# Side-chain swaps in a minibinder against Chlamydia HPr

The target was the phosphocarrier protein HPr from Chlamydia.

Target sequence: MNEPTRTYLESEKDTQDQIEELQATCIVKNAAGIHVRPAGVIVRLFDGEPCDVHFTYAGKTINAKSIMSILMLGAPQGGEILVTIRSKEAHRILQKIQDAFSSGFGEL

Starting binder sequence: GREALFREILSRLPPEVREDIEELAEIIRGSQRRRRLSREDSPEALREVSRQPPPESSPAAALLRLYAALADGDREAAEEALRYFQ

Predicted starting complex, target first:
Amino acid sequence: MNEPTRTYLESEKDTQDQIEELQATCIVKNAAGIHVRPAGVIVRLFDGEPCDVHFTYAGKTINAKSIMSILMLGAPQGGEILVTIRSKEAHRILQKIQDAFSSGFGEL
Amino acid sequence: GREALFREILSRLPPEVREDIEELAEIIRGSQRRRRLSREDSPEALREVSRQPPPESSPAAALLRLYAALADGDREAAEEALRYFQ
């Protein structure tokens, strides 16, 4: 026997186990926009999460795990950010970032 | 050195700006410690930011430029970037 005895099944597809790509538009509600404090909240939210996450604003797409990229995006109050998440846990992670945007990153 | 320049420049900033620089530094250092630093936040990327003028309408970018200059130990760039906050 050259390999482990376990058979690798082409599993029944279970959407909870598959990588999904979800998109949603989130609005910057806090008056100061995405400055260091909201950017820190965002980076810490995704830290250790098994995902690829990008923000798109004004035609520019950036890696939302990068504090520098978030700051350079410079989204002001009212800015519409398209959030794109690729993960096996995309729904949960999207909910987390949507909640952060909804609360104005604690600055309402 | 770099630490001395960092401390000097921070002492000349309004308290809230100083706190922002310190938080930015902690985020980047924390990511390095956890070995999760994005390429966009690398020392190489920071050097590139410190050599470009800030966007006119982005206080966050101005703060990042000051941090990048301090992280690079570039006094001339740091003094130039500091003007935005004075």

All structures and binding effects described here were computed, not measured.

1. The first variant combined E40Y, L46I and L63A. Binder E40 had hydrogen-bonded to HPr N63, while L46 and L63 lay against HPr M68 and V36, respectively. In the predictions, it looked like a far worse binder than the starting design. I46 still reached M68, but Y40 shifted to HPr S66, A63 only grazed V36, and binder S38 lost its contacts. Lost loop bonds and thinner nonpolar packing may both have contributed.

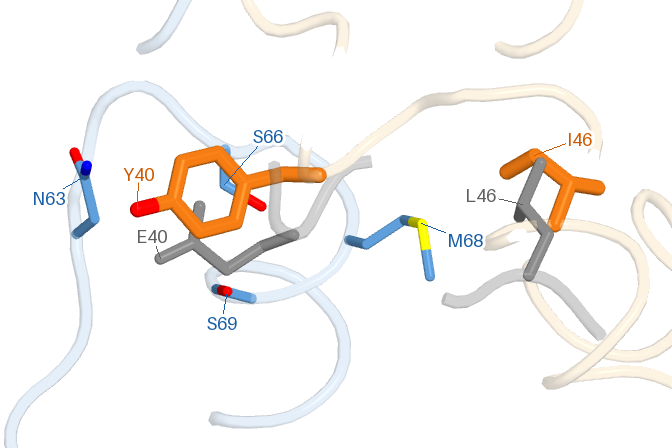
E40Y and L46I, with old side chains in gray, new ones in orange, and HPr N63, S66, M68 and S69 in blue. Only one of the repeated predictions is pictured each time, with dashes for its possible hydrogen bonds; the text goes by what most predictions agree on, which may be fewer bonds.

2. Next came R36W, S38L and A61F. Binder R36 had formed a salt bridge with HPr D47, S38 had hydrogen-bonded to the HPr K65 backbone, and A61 had skimmed HPr L71 and M72. Relative to the starting design, the swaps made the predicted interaction weaker. L38 rested against HPr K65 and S66, and F61 against M72, but W36 found no lasting partner. The added packing apparently did not repay the lost polar bonds.

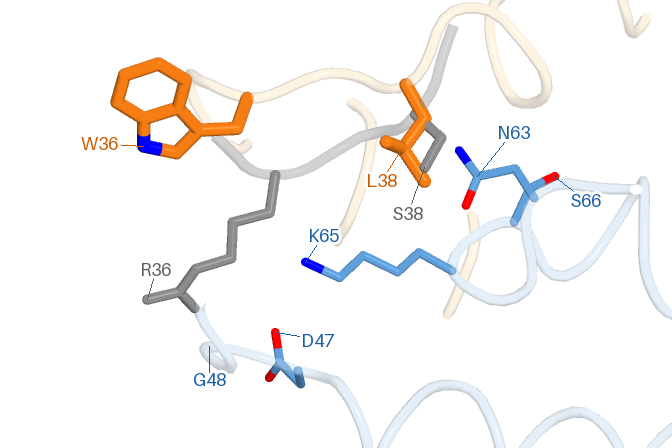
S38L and R36W with HPr D47, G48, N63, K65 and S66.

3. I28T and L46K replaced binder residues that had touched HPr I67 and M68, respectively. Predicted affinity sank far below that of the starting design. The binder could not be placed reliably, so no contacts explained the result, although polar side chains would plausibly suit this nonpolar patch poorly.

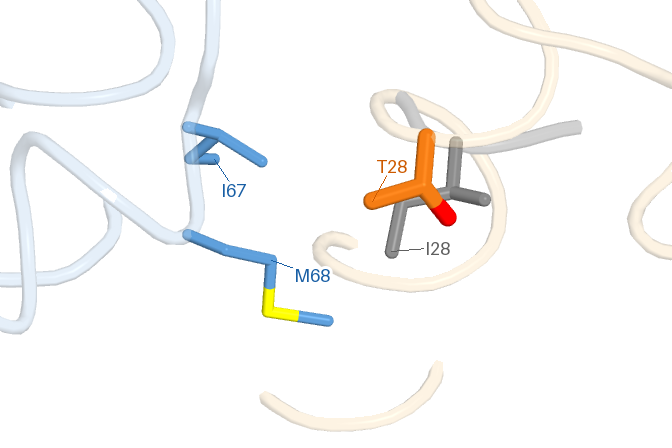
I28T with HPr I67 and M68.

4. S38Q and E40L altered the binder loop residues that had hydrogen-bonded to HPr K65 and N63. Our calculations indicated that the pair was roughly neutral toward complex formation, and it was not kept. Q38 made no stable contact, whereas L40 lay across HPr N63, K65 and S66. Binder R35 also replaced R36 in bridging to HPr D47, so gains may have balanced losses.

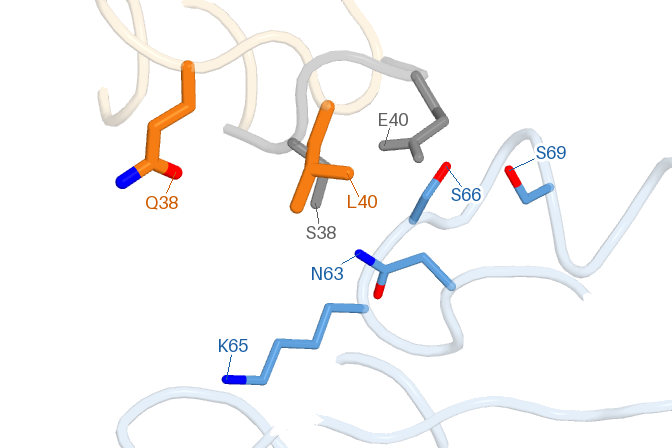
E40L and S38Q with HPr N63, K65, S66 and S69.

5. S38E and L46S changed a loop residue beside HPr K65 and S66 and a helix 3 residue against HPr M68. As modelled, the variant looked like a far worse binder than the starting design. Neither new side chain held a contact, the binder shifted, and its R36 salt bridge and E40 hydrogen bond disappeared. Serine was probably too small and polar to cover M68, though its effect was not isolated.

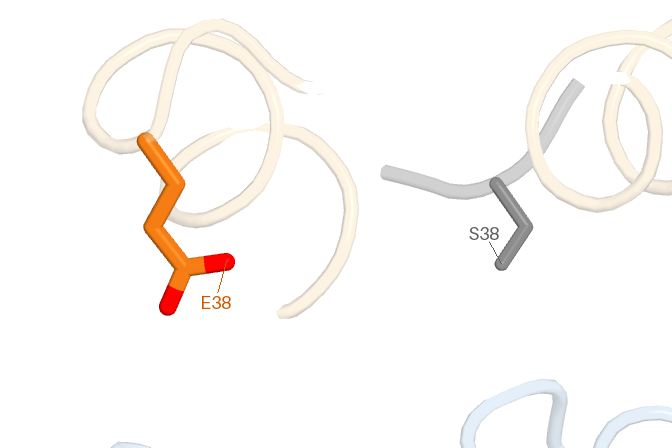
S38E, with the old binder overlaid on the new pose and no HPr residue close enough to draw.

6. I28W and R36K replaced the helix 2 isoleucine against HPr I67 and the loop arginine against HPr D47 and G48. The swaps left the predicted interaction about as strong as in the starting design and were not retained. W28 reached both I67 and HPr M68, but K36 only brushed its partners, and binder D41 and L46 stopped packing against M68. The large ring seemed to redistribute packing without a net benefit.

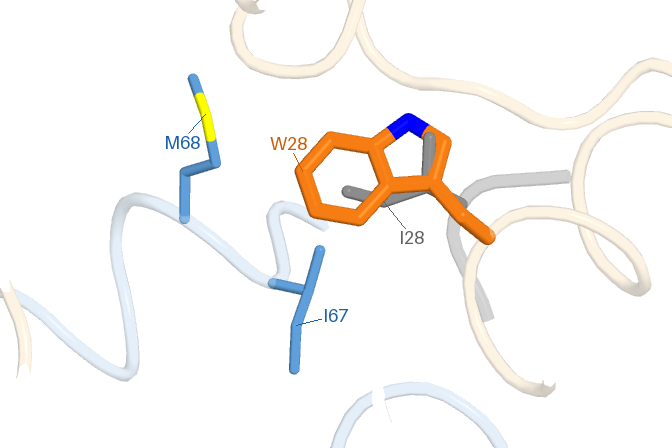
I28W with HPr I67 and M68.

7. I28T returned, this time with D41N. Binder I28 had touched HPr I67, and D41 had hydrogen-bonded to HPr S66 and the backbone of I67 and M68. Expected affinity fell below that of the starting design. T28 lost contact, while N41 bonded to the HPr backbone at K65 and I67. Aspartate can accept hydrogen bonds from exposed amides at the start of a helix, a role that neutral asparagine may have filled less well.

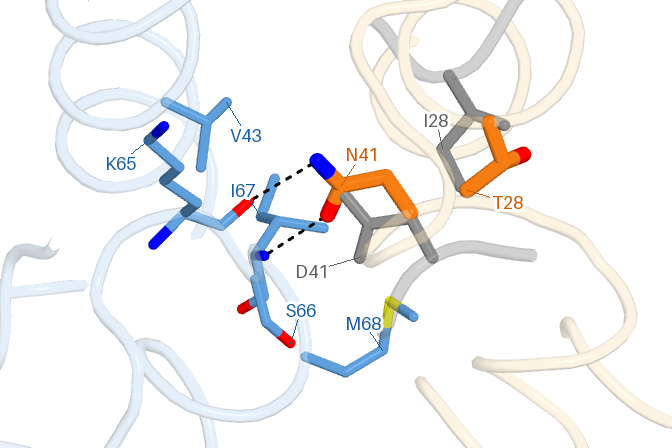
D41N and I28T with HPr V43 and K65 through M68, the old binder overlaid on the new pose.

8. D20E, D41E and V49R were tried together. Binder D20 had touched HPr V36, D41 had bonded to HPr S66 through M68, and V49 had lain against M68. Our calculations indicated that the swaps strongly disfavored complex formation relative to the starting design. E20 gained a hydrogen bond to HPr H35, but E41 disengaged and R49 merely grazed HPr S69. Glutamate was possibly too long for the aspartate site, and arginine too polar for M68.

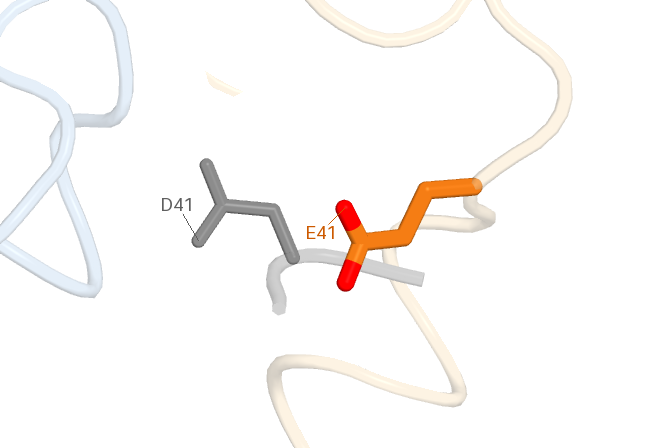
D41E, with the old binder overlaid on the new pose and no HPr residue close enough to draw.

9. A45T and L46Y enlarged neighbors in binder helix 3, where A45 had scarcely reached HPr M68 and L46 had rested against it. The variant looked, by prediction, like a worse binder than the starting design. Both new residues met M68, but binder D41 lost its packing there and S38 its hydrogen bond. The extra bulk may have disturbed the adjoining loop.

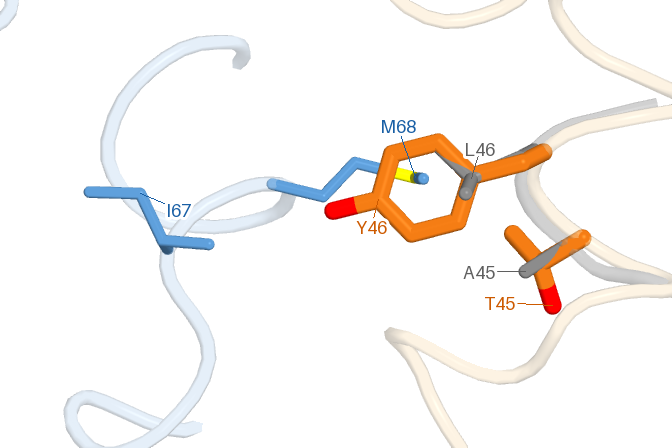
L46Y and A45T with HPr I67 and M68.

10. S38P and S57L replaced two binder loop serines. S38 had bonded to the HPr K65 backbone and touched S66, while S57 had no regular partner. Relative to the starting design, the swaps made the predicted interaction stronger, and this became the best design so far. P38 nestled against K65 and S66, L57 made no consistent contact, and binder P54 reached HPr M72. Proline may have stiffened the loop in a useful shape, although neither swap was tested alone.

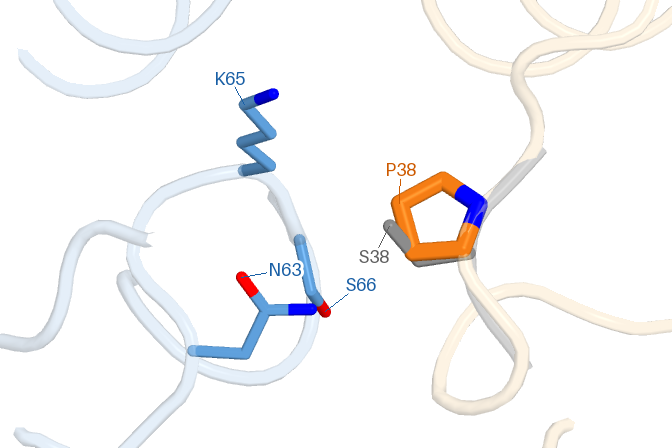
S38P with HPr N63, K65 and S66.

11. P55E, L63P and D72A were added to that design. Of these binder positions, only L63 in helix 4 had a lasting contact, with HPr V36. Predicted affinity rose above that of the best design so far, and all three swaps were carried forward. P63 kept the V36 contact, while E55 and A72 stayed unengaged. Binder E26 gained a salt bridge to HPr R44, and binder L24 and A45 met HPr V36 and M68, respectively. The benefit may therefore have come indirectly, from a resettling of the helices.

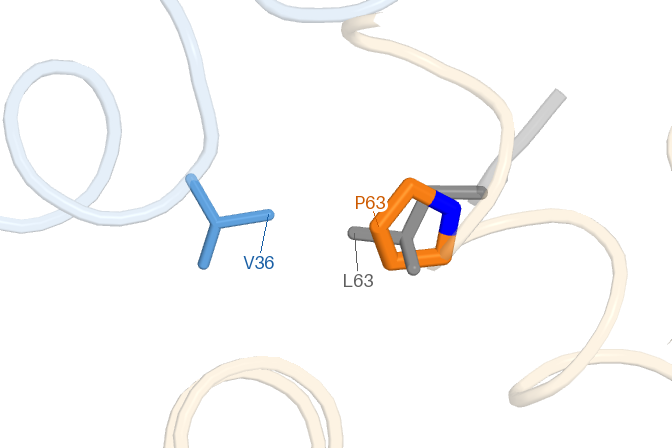
L63P with HPr V36.

12. R34D, R36N and A60K followed. Both binder arginines had paired with HPr D47, and A60 now touched HPr H35. Our calculations indicated that the swaps disfavored complex formation compared with the best design so far. K60 spread over the HPr loops around H35 and G74, and N36 reached HPr E49, P50 and K65. However, D34 put a negative charge near D47, and binder E40 and D41 lost hydrogen bonds, which probably outweighed the added contacts.

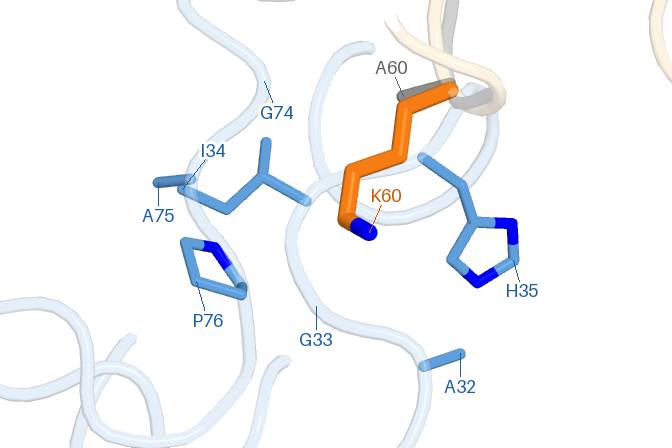
A60K with HPr A32 through H35 and G74 through P76.

13. D41W and A60Y placed aromatic rings where the binder had bonded to HPr S66 through M68 and touched HPr H35. The modelled variant looked like a far worse binder than the best design so far. W41 lay against HPr M68 and M72, and Y60 covered the HPr loops around H35 and G74. The aspartate's hydrogen bonds were gone, as was binder E26's salt bridge, and broader packing seemed a poor substitute.

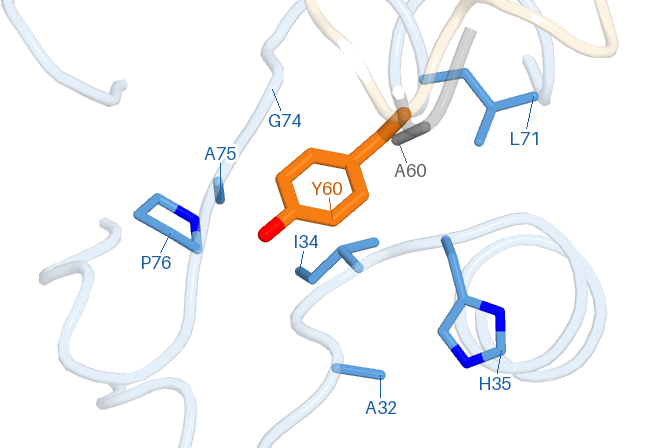
A60Y with HPr A32, I34, H35, L71 and G74 through P76.

14. E23L, Q52N and L64M came next. Binder E23 had touched HPr V36 and paired with R44, Q52 had grazed HPr M72, and L64 had sat among HPr M68, L71 and M72. Relative to the best design so far, the predicted interaction was neither clearly stronger nor weaker, and the swaps were dropped. L23 met HPr V36 and R37, N52 was unengaged, and M64 kept leucine's partners, suggesting that either nonpolar side chain fitted there.

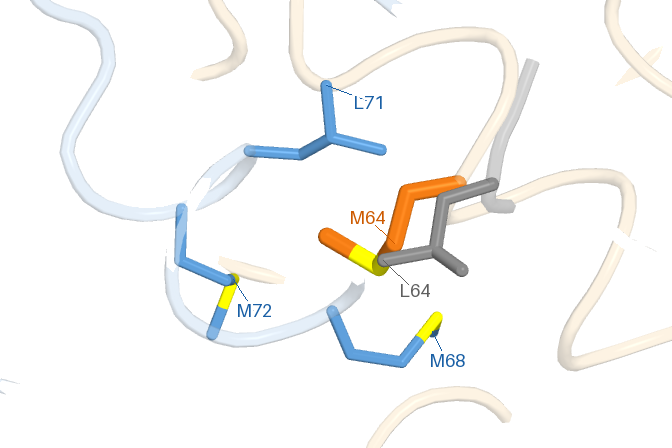
L64M with HPr M68, L71 and M72.

15. E23H, L24I and D41M altered the binder's salt bridge to HPr R44, its packing against HPr V36 and I67, and its bonds to HPr S66 through M68, respectively. Computed affinity dropped below that of the best design so far. H23 hydrogen-bonded to R44, I24 exchanged I67 for HPr L71, and M41 touched S66 and M68 without hydrogen bonds. Losing aspartate was again a likely cause, though never an isolated one.

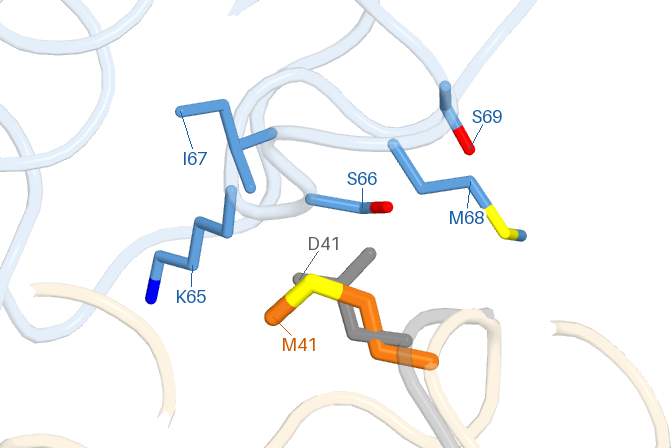
D41M with HPr K65 through S69.

16. E23R reversed the binder charge facing HPr R44, and L57V shortened a loop residue that by now rested on HPr M72. Our calculations indicated little effect on complex formation, so the best design so far was unchanged. R23 lay against HPr V36 and R37, and V57 only skimmed M72. As in variant 14, the E23 salt bridge appeared dispensable, perhaps because binder E26 also paired with R44.

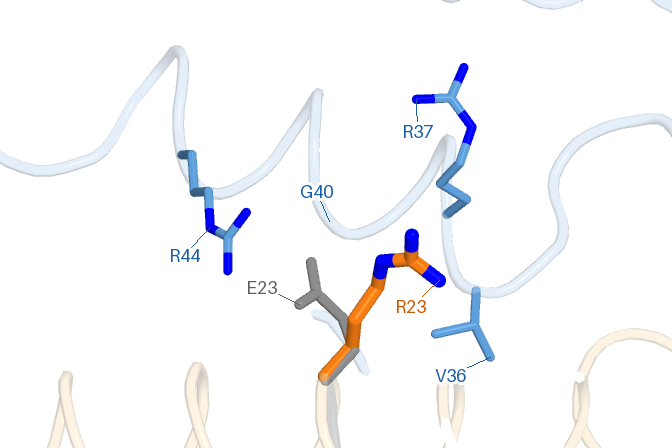
E23R with HPr V36, R37, G40 and R44.

17. R36Y and L57R replaced the binder loop residues that had paired with HPr D47 and touched HPr M72. In the predictions, the variant looked like a worse binder than the best design so far. Neither new residue held a contact, and binder A45 left HPr M68. Tyrosine lacked the charge to complement D47, and arginine was presumably a poor match for methionine.

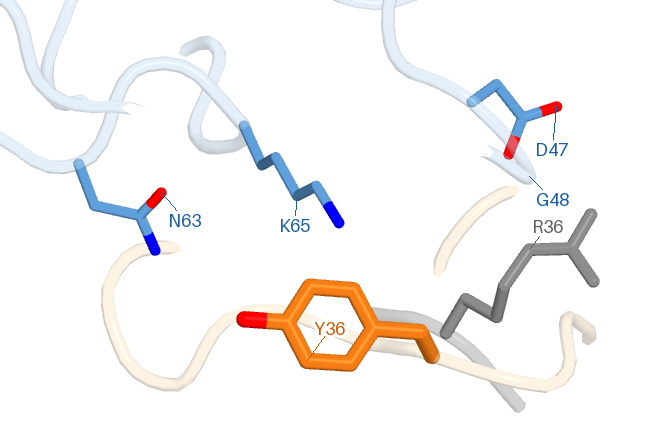
R36Y with HPr D47, G48, N63 and K65.

The best design overall was variant 11, which carried S38P, P55E, S57L, L63P and D72A. It was predicted to bind far better than the starting design, and its interface was modelled with confidence.

Final binder sequence: GREALFREILSRLPPEVREDIEELAEIIRGSQRRRRLPREDSPEALREVSRQPPEELSPAAAPLRLYAALAAGDREAAEEALRYFQ

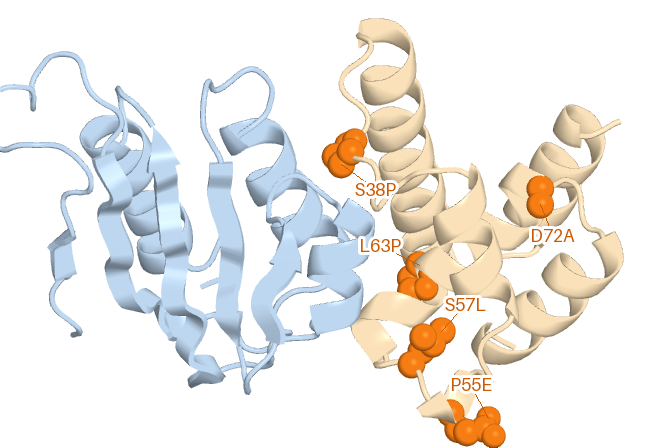
The final complex, with HPr in pale blue, the binder in pale orange and the side chains that differ from the start as orange spheres.

The predictions favored nonpolar cover for HPr V36, I67, M68, L71 and M72, supplied by binder L24, I27, I28, A45, V49, L57, P63 and L64. Beside this patch, they favored aspartate at binder position 41 to bond with HPr S66 and the following backbone, and arginines at 34 and 36 facing HPr D47. The best design also placed P38 against HPr K65 and S66, and E26 against HPr R44. Binder positions 23 and 40 tolerated leucine, and 64 tolerated methionine.

Because swaps always came in groups, the cautions remain inferences. The predictions argued against replacing binder D41 or L46, putting polar side chains at 28 or 49, bringing negative charge near HPr D47, and trading well-placed polar bonds for aromatic bulk.